Reading the interface between a minibinder and bacterial thioredoxin

The target is a bacterial thioredoxin: MAGIQDVSSQAFDAVIRDSQVPVLVDFWADWCAPCKAMEPMLEEMNQLLGGRVRFVKVNVDEARQIAIRYQIQSVPTLLVFQAGRPVDTITGVPPRFTLRDRIEKHVL

The starting design is a 94-residue minibinder: SLEEKLKRILEIMKEAKKEVEKIPEDLEDEEELKKRYKKIAERIAKGLEEEGLPISPEKAMDLYFSIMNAPYVVNGKPVSVLERVEIAVKKVLQ

A model of the two together, with the target as the first chain:
Amino acid sequence: MAGIQDVSSQAFDAVIRDSQVPVLVDFWADWCAPCKAMEPMLEEMNQLLGGRVRFVKVNVDEARQIAIRYQIQSVPTLLVFQAGRPVDTITGVPPRFTLRDRIEKHVL
Amino acid sequence: SLEEKLKRILEIMKEAKKEVEKIPEDLEDEEELKKRYKKIAERIAKGLEEEGLPISPEKAMDLYFSIMNAPYVVNGKPVSVLERVEIAVKKVLQ
């Protein structure tokens, strides 16, 4: 299945506000090798949880005002949003079971 | 000094990386993986407590991933490794 939607700075607020499920936002950059290494794991999570969690990604170099607003100082950083507010932050590349468990905490 | 504390934290993380690297890449037994990561997390937490950062093993492991696997961005450029440690520690303490 095609990957996780890249969201522009213009669309970001609507995606977060309008989602009826938690939104996992993958903050990444073109120069970030760990970000690219994590993509298969995130795609797998999207296949497992995509109806219950919305996965999107934001390029920190293209959407700098979003990255600044949420104090994104390193990549990869995953933010989980619920009801328009950040509820969890995962920085770096954890093992798959850690990522799955952390995301599942916010489903329901 | 702050710099010396940050260097000691970095050394704790480098030692933990050696233990993470001992985990076979093809290990699929989730219970065994959790057990191995739990032991590593507990060792990191103990080392951090001795440095004045008494945080849970779960947060200690989050700090490890933040420092060892996440280049930091300041205006589109990575920062030094010690700056990464300082930023990550400050976030965990918030």

The site has a largely nonpolar center, running from target Thr91 through Gly92, Val93, Pro94 and Pro95 to Phe97. On one side, a target helix presents charged Arg100, Asp101 and Arg102. On the other lie loops carrying Gln73, Ser74 and Val75, with Trp31 and Pro34 nearby. All structures and binding effects described here are computed, and none is measured. Each round mutates the binder and compares the result with the working design, the best so far.

Round 1 makes E30A, and predicted binding is greatly reduced. Glu30, on the binder's second helix, rests against target Phe97 and forms a salt bridge with Arg100. Alanine offers neither that reach nor that charge, which may be why the variant cannot be placed reliably on the target.

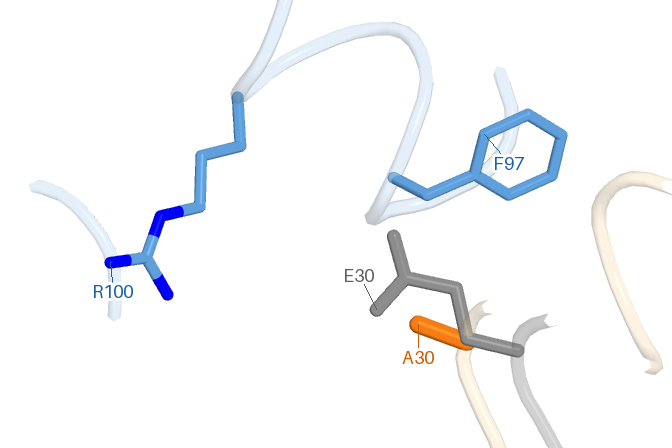
E30A near target Phe97 and Arg100, with the old side chain gray, the new one orange and target residues blue. These views use one predicted model apiece and draw its polar contacts as dashes; the text goes by what most predictions agree on, which may be fewer bonds.

Round 2 tries K34A, a much poorer predicted binder. Binder Lys34, one turn along, lies against target Phe97 and pairs with Asp101, despite the like charge of Arg100 nearby. The alanine variant has no dependable bound structure, suggesting that a long, positive side chain matters here.

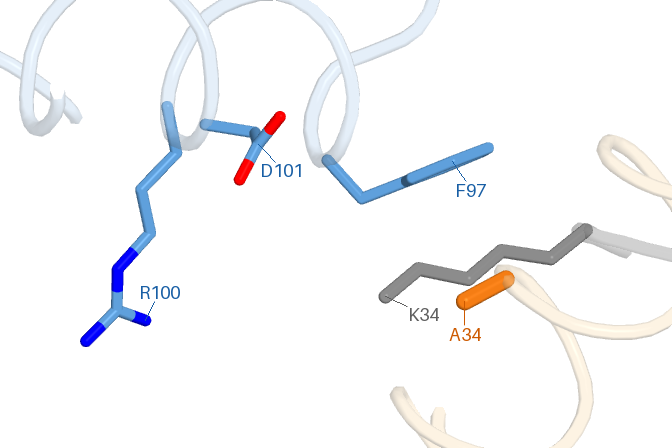
K34A with target Phe97, Arg100 and Asp101.

In round 3, L33E improves predicted binding. Leucine and glutamate at this second-helix position both lie against target Phe97, and no new salt bridge appears, so the contacts do not explain the gain. L33E enters the working design.

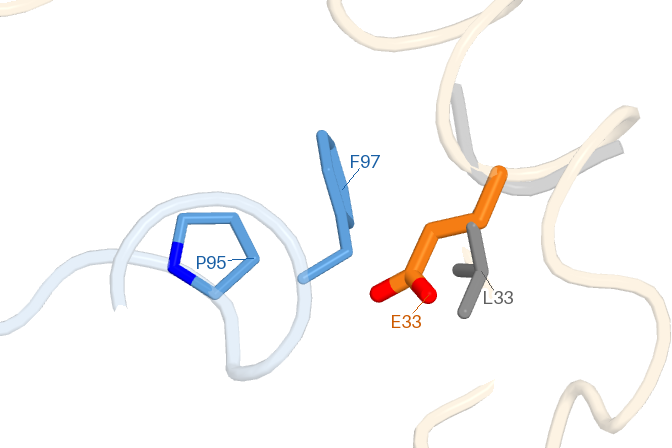
L33E beside target Pro95 and Phe97.

Round 4 tests Y72S, and predicted binding is essentially unchanged. In the loop after the binder's third helix, Tyr72 only grazes target Gln73 and Ser74, as does serine. The ring seems to contribute little, but the working design keeps it.

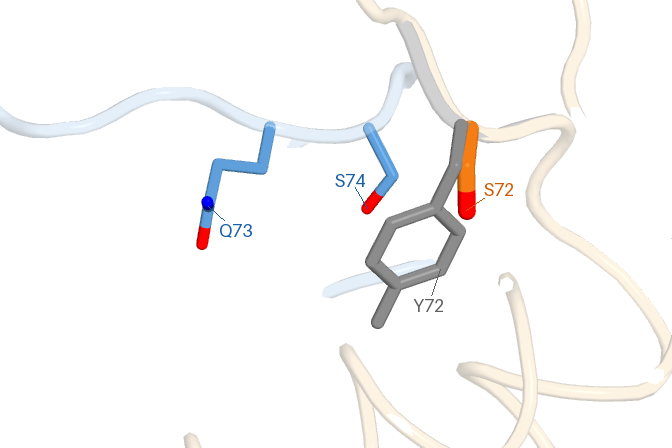
Y72S beside target Gln73 and Ser74.

With N69S in round 5, predicted binding is much weaker. Asn69, on the binder's third helix, touches target Val93 and hydrogen bonds to its backbone. Serine is shorter and might struggle to make that bond in this setting, but the variant's placement is too uncertain to tell.

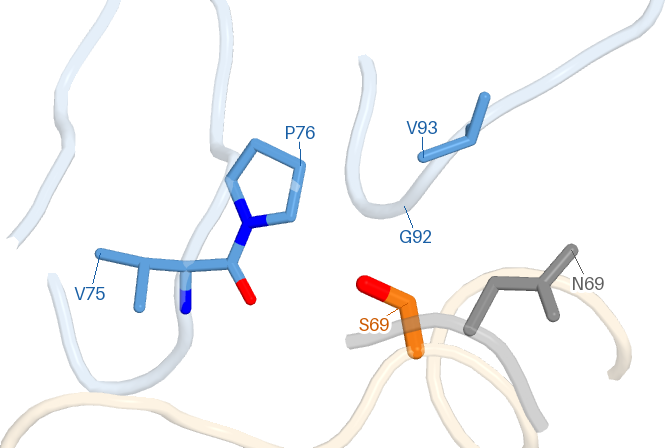
N69S laid onto the earlier design's pose, with target Val75, Pro76, Gly92 and Val93.

Round 6 brings D62E, which is computed to be strongly unfavorable. Asp62, also on the binder's third helix, forms a salt bridge with target Arg102. Glutamate keeps the charge and adds a methylene, yet no trustworthy complex emerges. The pairing may depend on length as well as charge.

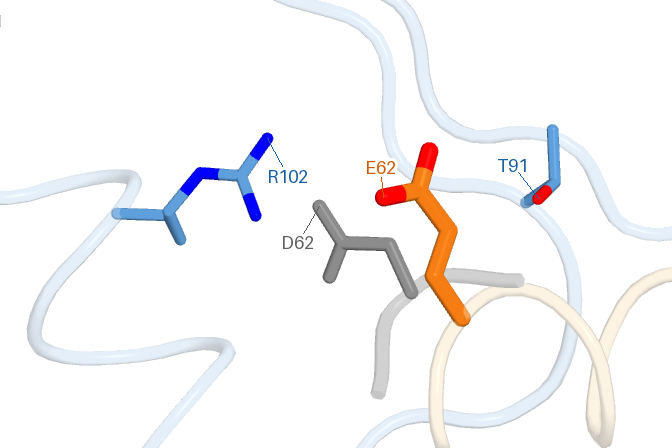
D62E with target Thr91 and Arg102.

Round 7 combines E30D and A70G, and predicted binding falls sharply. Aspartate shortens the binder side chain that reaches target Phe97 and Arg100, while glycine removes the loop methyl group resting on target Thr91. The variant finds no convincing position, and either mutation could be responsible.

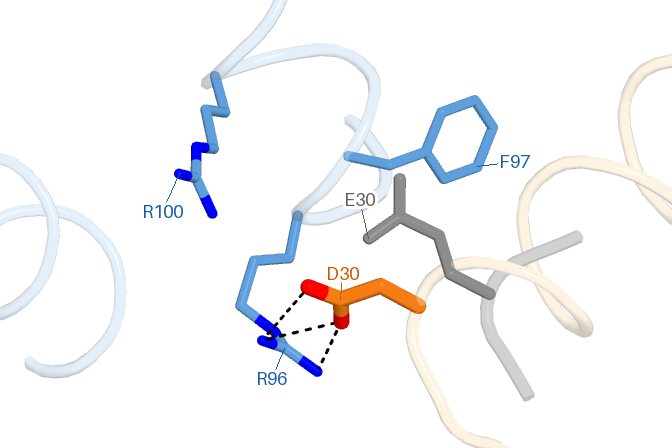
E30D near target Arg96, Phe97 and Arg100.

Round 8 pairs K34R with Y72S, giving a better predicted binder. Like lysine, binder Arg34 lies against target Phe97 and pairs with Asp101 close to Arg100, while binder Ser72 now sits against target Ser74. Since Y72S alone was neutral, arginine is the likelier contributor, perhaps because its flat guanidinium group suits both a ring and a carboxylate. Both mutations are carried forward.

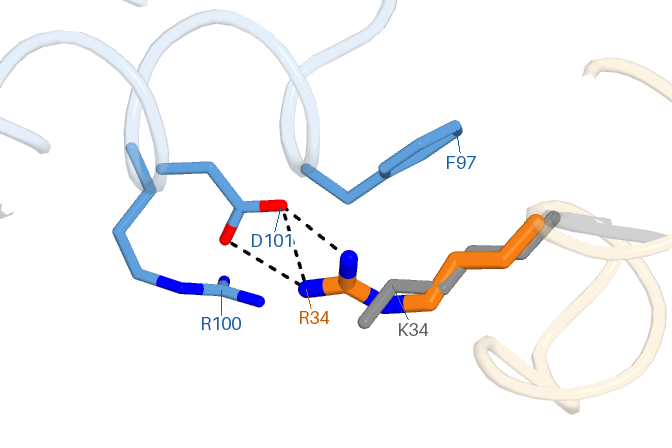
K34R with target Phe97, Arg100 and Asp101.

In round 9, A70M and V74T together make predicted binding far weaker. Binder Ala70 lightly touches target Ser74, Val75, Pro76, Thr91 and Gly92, whereas methionine settles against Ser74. Binder position 74 goes from no lasting contact to brushing target Gln73. The loop loses its backbone hydrogen bonds from Pro71 to target Val75 and from Val73 to target Gln73. Methionine may crowd the loop, though its effect is not separated from threonine's.

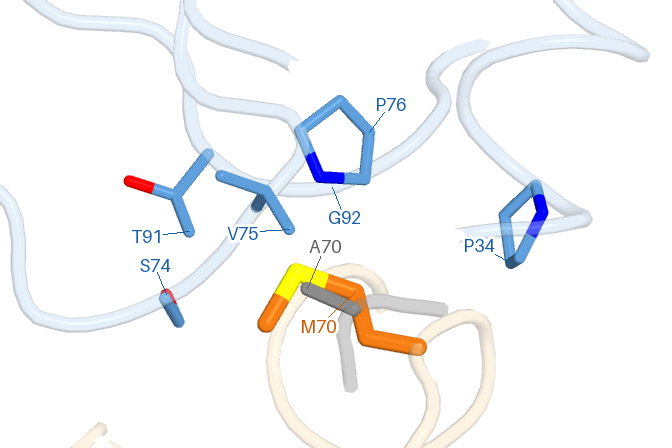
A70M among target Pro34, Ser74, Val75, Pro76, Thr91 and Gly92.

Round 10 introduces E33D and Q94N, and predicted binding is greatly reduced. The shorter binder Asp33 scarcely reaches target Phe97, and binder position 94 has no steady contact either way. Elsewhere, binder Leu27 meets target Arg96, while binder Lys91 loses its hydrogen bond to the target Gln71 backbone. Poorer coverage of Phe97 is a plausible cause, but neither mutation is tested alone.

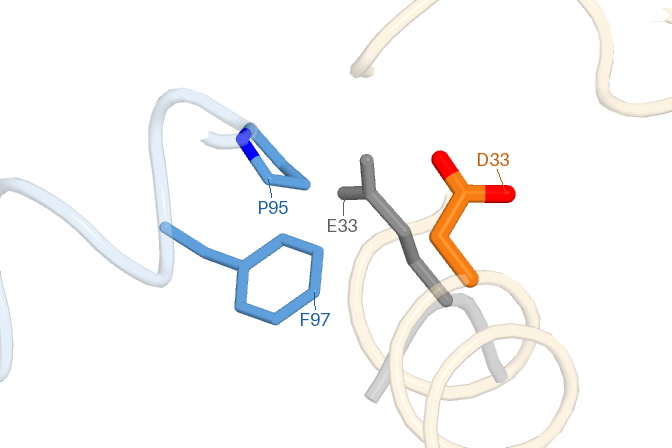
E33D beside target Pro95 and Phe97.

Round 11 joins E33M with D62S, a pair computed to be very unfavorable. Binder Met33 still lies against target Phe97, but binder Ser62 cannot form the salt bridge and only skims target Thr91 and Arg102. New loop contacts with target Cys32 and Ser74 do not compensate. The lost charge pair is a natural suspect, although methionine may share the blame.

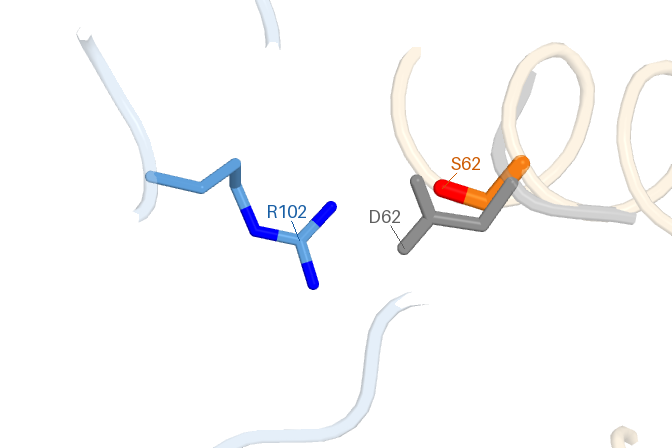
D62S beside target Arg102.

Y37H, in round 12, yields a far poorer predicted binder. Tyr37, on the binder's second helix, covers target Pro95 and Phe97. Histidine is smaller and more polar, so it probably suits this nonpolar patch less well, and the modelled complex becomes unreliable.

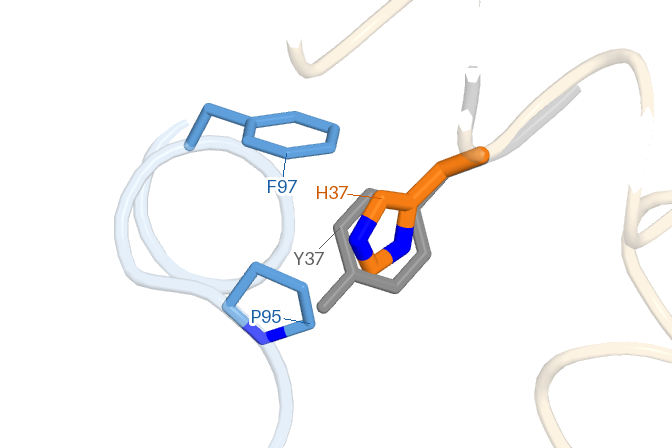
Y37H near target Pro95 and Phe97.

Round 13 returns to N69S, and predicted binding is stronger. Binder Ser69 keeps the contact and backbone hydrogen bond with target Val93. It gives up asparagine's contact with Gly92, while binder Ala70 settles against target Thr91. The design differs from that of round 5 by K34R and Y72S, so serine's value appears to depend on its surroundings. N69S joins the working design.

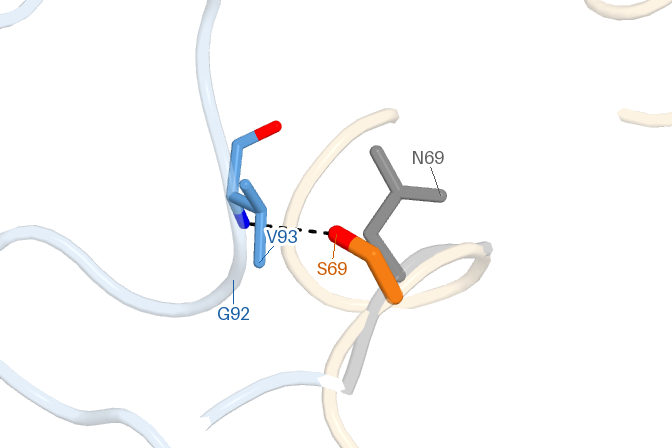
N69S with target Gly92 and Val93.

Round 14 makes V73A, which is computed to be favorable. At this binder loop position, both valine and alanine touch target Trp31 and form a backbone hydrogen bond with target Gln73. Binder Ser72 gains close contact with target Ser74, so the smaller side chain may let the loop sit more snugly. V73A is kept.

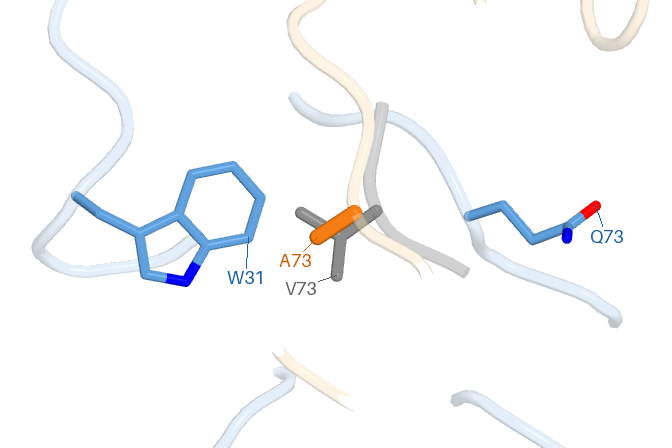
V73A with target Trp31 and Gln73.

In round 15, A70G alone greatly reduces predicted binding. Binder Ala70 rests on target Thr91, whereas glycine only brushes target Pro34. The loop shifts, bringing binder Pro71 onto Thr91 and binder Ser72 to target Trp31 and Val75. Binder Ser66 loses its backbone hydrogen bond to Thr91, and binder Phe65 leaves target Val93. Alanine's methyl group and more restricted backbone probably keep this segment in register.

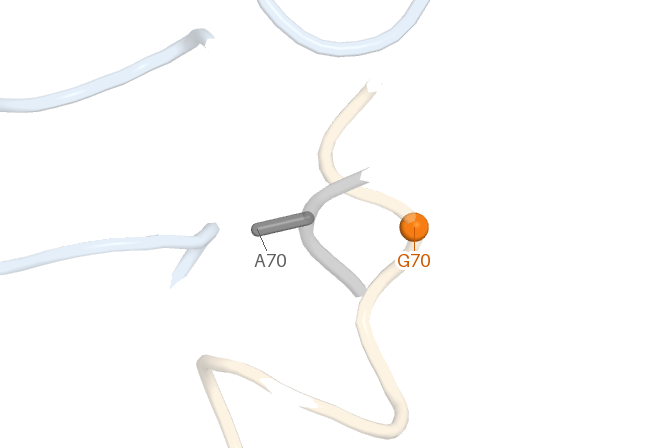
A70G, with the old binder laid onto the new pose and no target residue close enough to be drawn.

Round 16 tries F65L, and predicted binding is much weaker. Phe65, on the binder's third helix, spans target Val93, Pro94 and Pro95, but leucine reaches only Pro94. Binder Val74 picks up contacts, while the hydrogen bonds from binder Pro71 to target Val75 and from binder Ser72 to target Ser74 disappear. A broad ring seems necessary to cover this stretch.

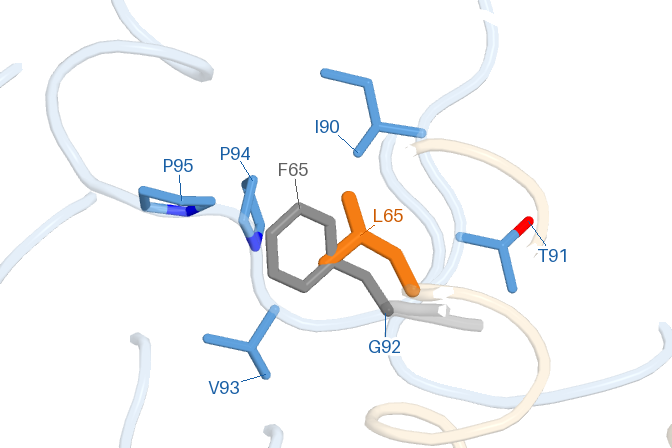
F65L with target Ile90, Thr91, Gly92, Val93, Pro94 and Pro95.

Round 17 tests E30R, which proves strongly unfavorable for predicted binding. Binder Arg30 still touches target Phe97 and forms salt bridges with Asp101 and Glu104, but it meets Arg100 as a like charge instead of a partner. Binder Glu33 gains backbone hydrogen bonds to the target, while binder Arg34 and Tyr37 both come off Phe97. The new polar contacts apparently cannot repay those losses.

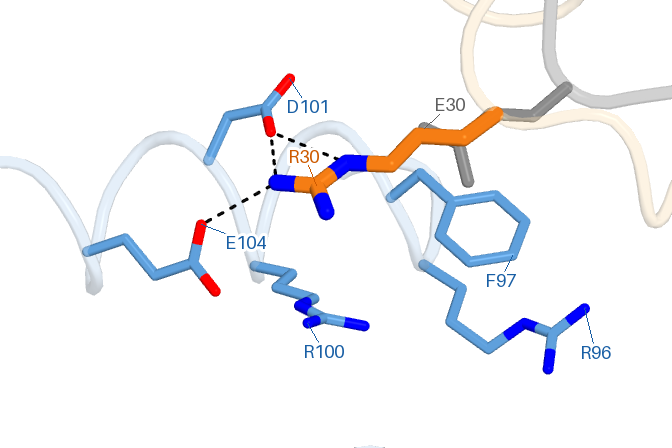
E30R with target Arg96, Phe97, Arg100, Asp101 and Glu104.

The best design overall comes from round 14 and carries L33E, K34R, N69S, Y72S and V73A. It is a far better predicted binder than the start, with a confidently modelled interface.

Its sequence is: SLEEKLKRILEIMKEAKKEVEKIPEDLEDEEEERKRYKKIAERIAKGLEEEGLPISPEKAMDLYFSIMSAPSAVNGKPVSVLERVEIAVKKVLQ

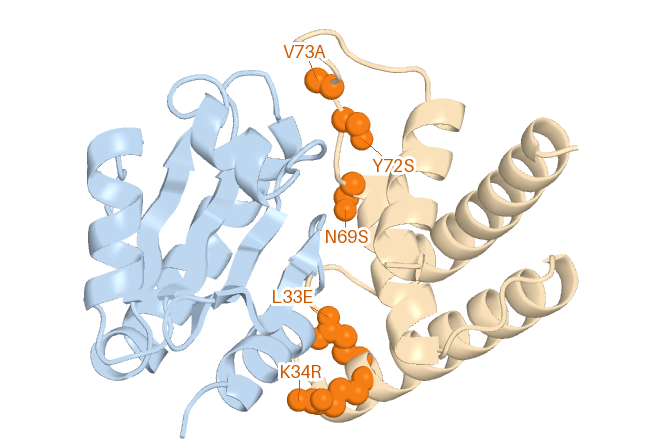
The final complex, with the target pale blue, the binder pale orange and side chains that differ from the start shown as orange spheres.

The predictions favor a binder that covers target Val93 through Phe97 with large aromatic rings, Phe65 and Tyr37, and surrounds Phe97 with the long side chains of Glu30, Glu33 and Arg34. They also favor matched charges: binder Glu30 for target Arg100, Arg34 for Asp101 and Asp62 for Arg102. Shrinking those rings, removing or reversing the charge at 30, removing it at 34 and lengthening the acid at 62 are all predicted to be costly.

Toward the target's loops, the predictions favor small side chains and backbone hydrogen bonds. Binder Ser66, Pro71 and Ala73 bond backbone to backbone with target Thr91, Val75 and Gln73, respectively. Serine suits binder position 72, and suits 69 once Arg34 and Ser72 are present. Position 70 is best left as alanine, avoiding glycine and probably bulky residues too.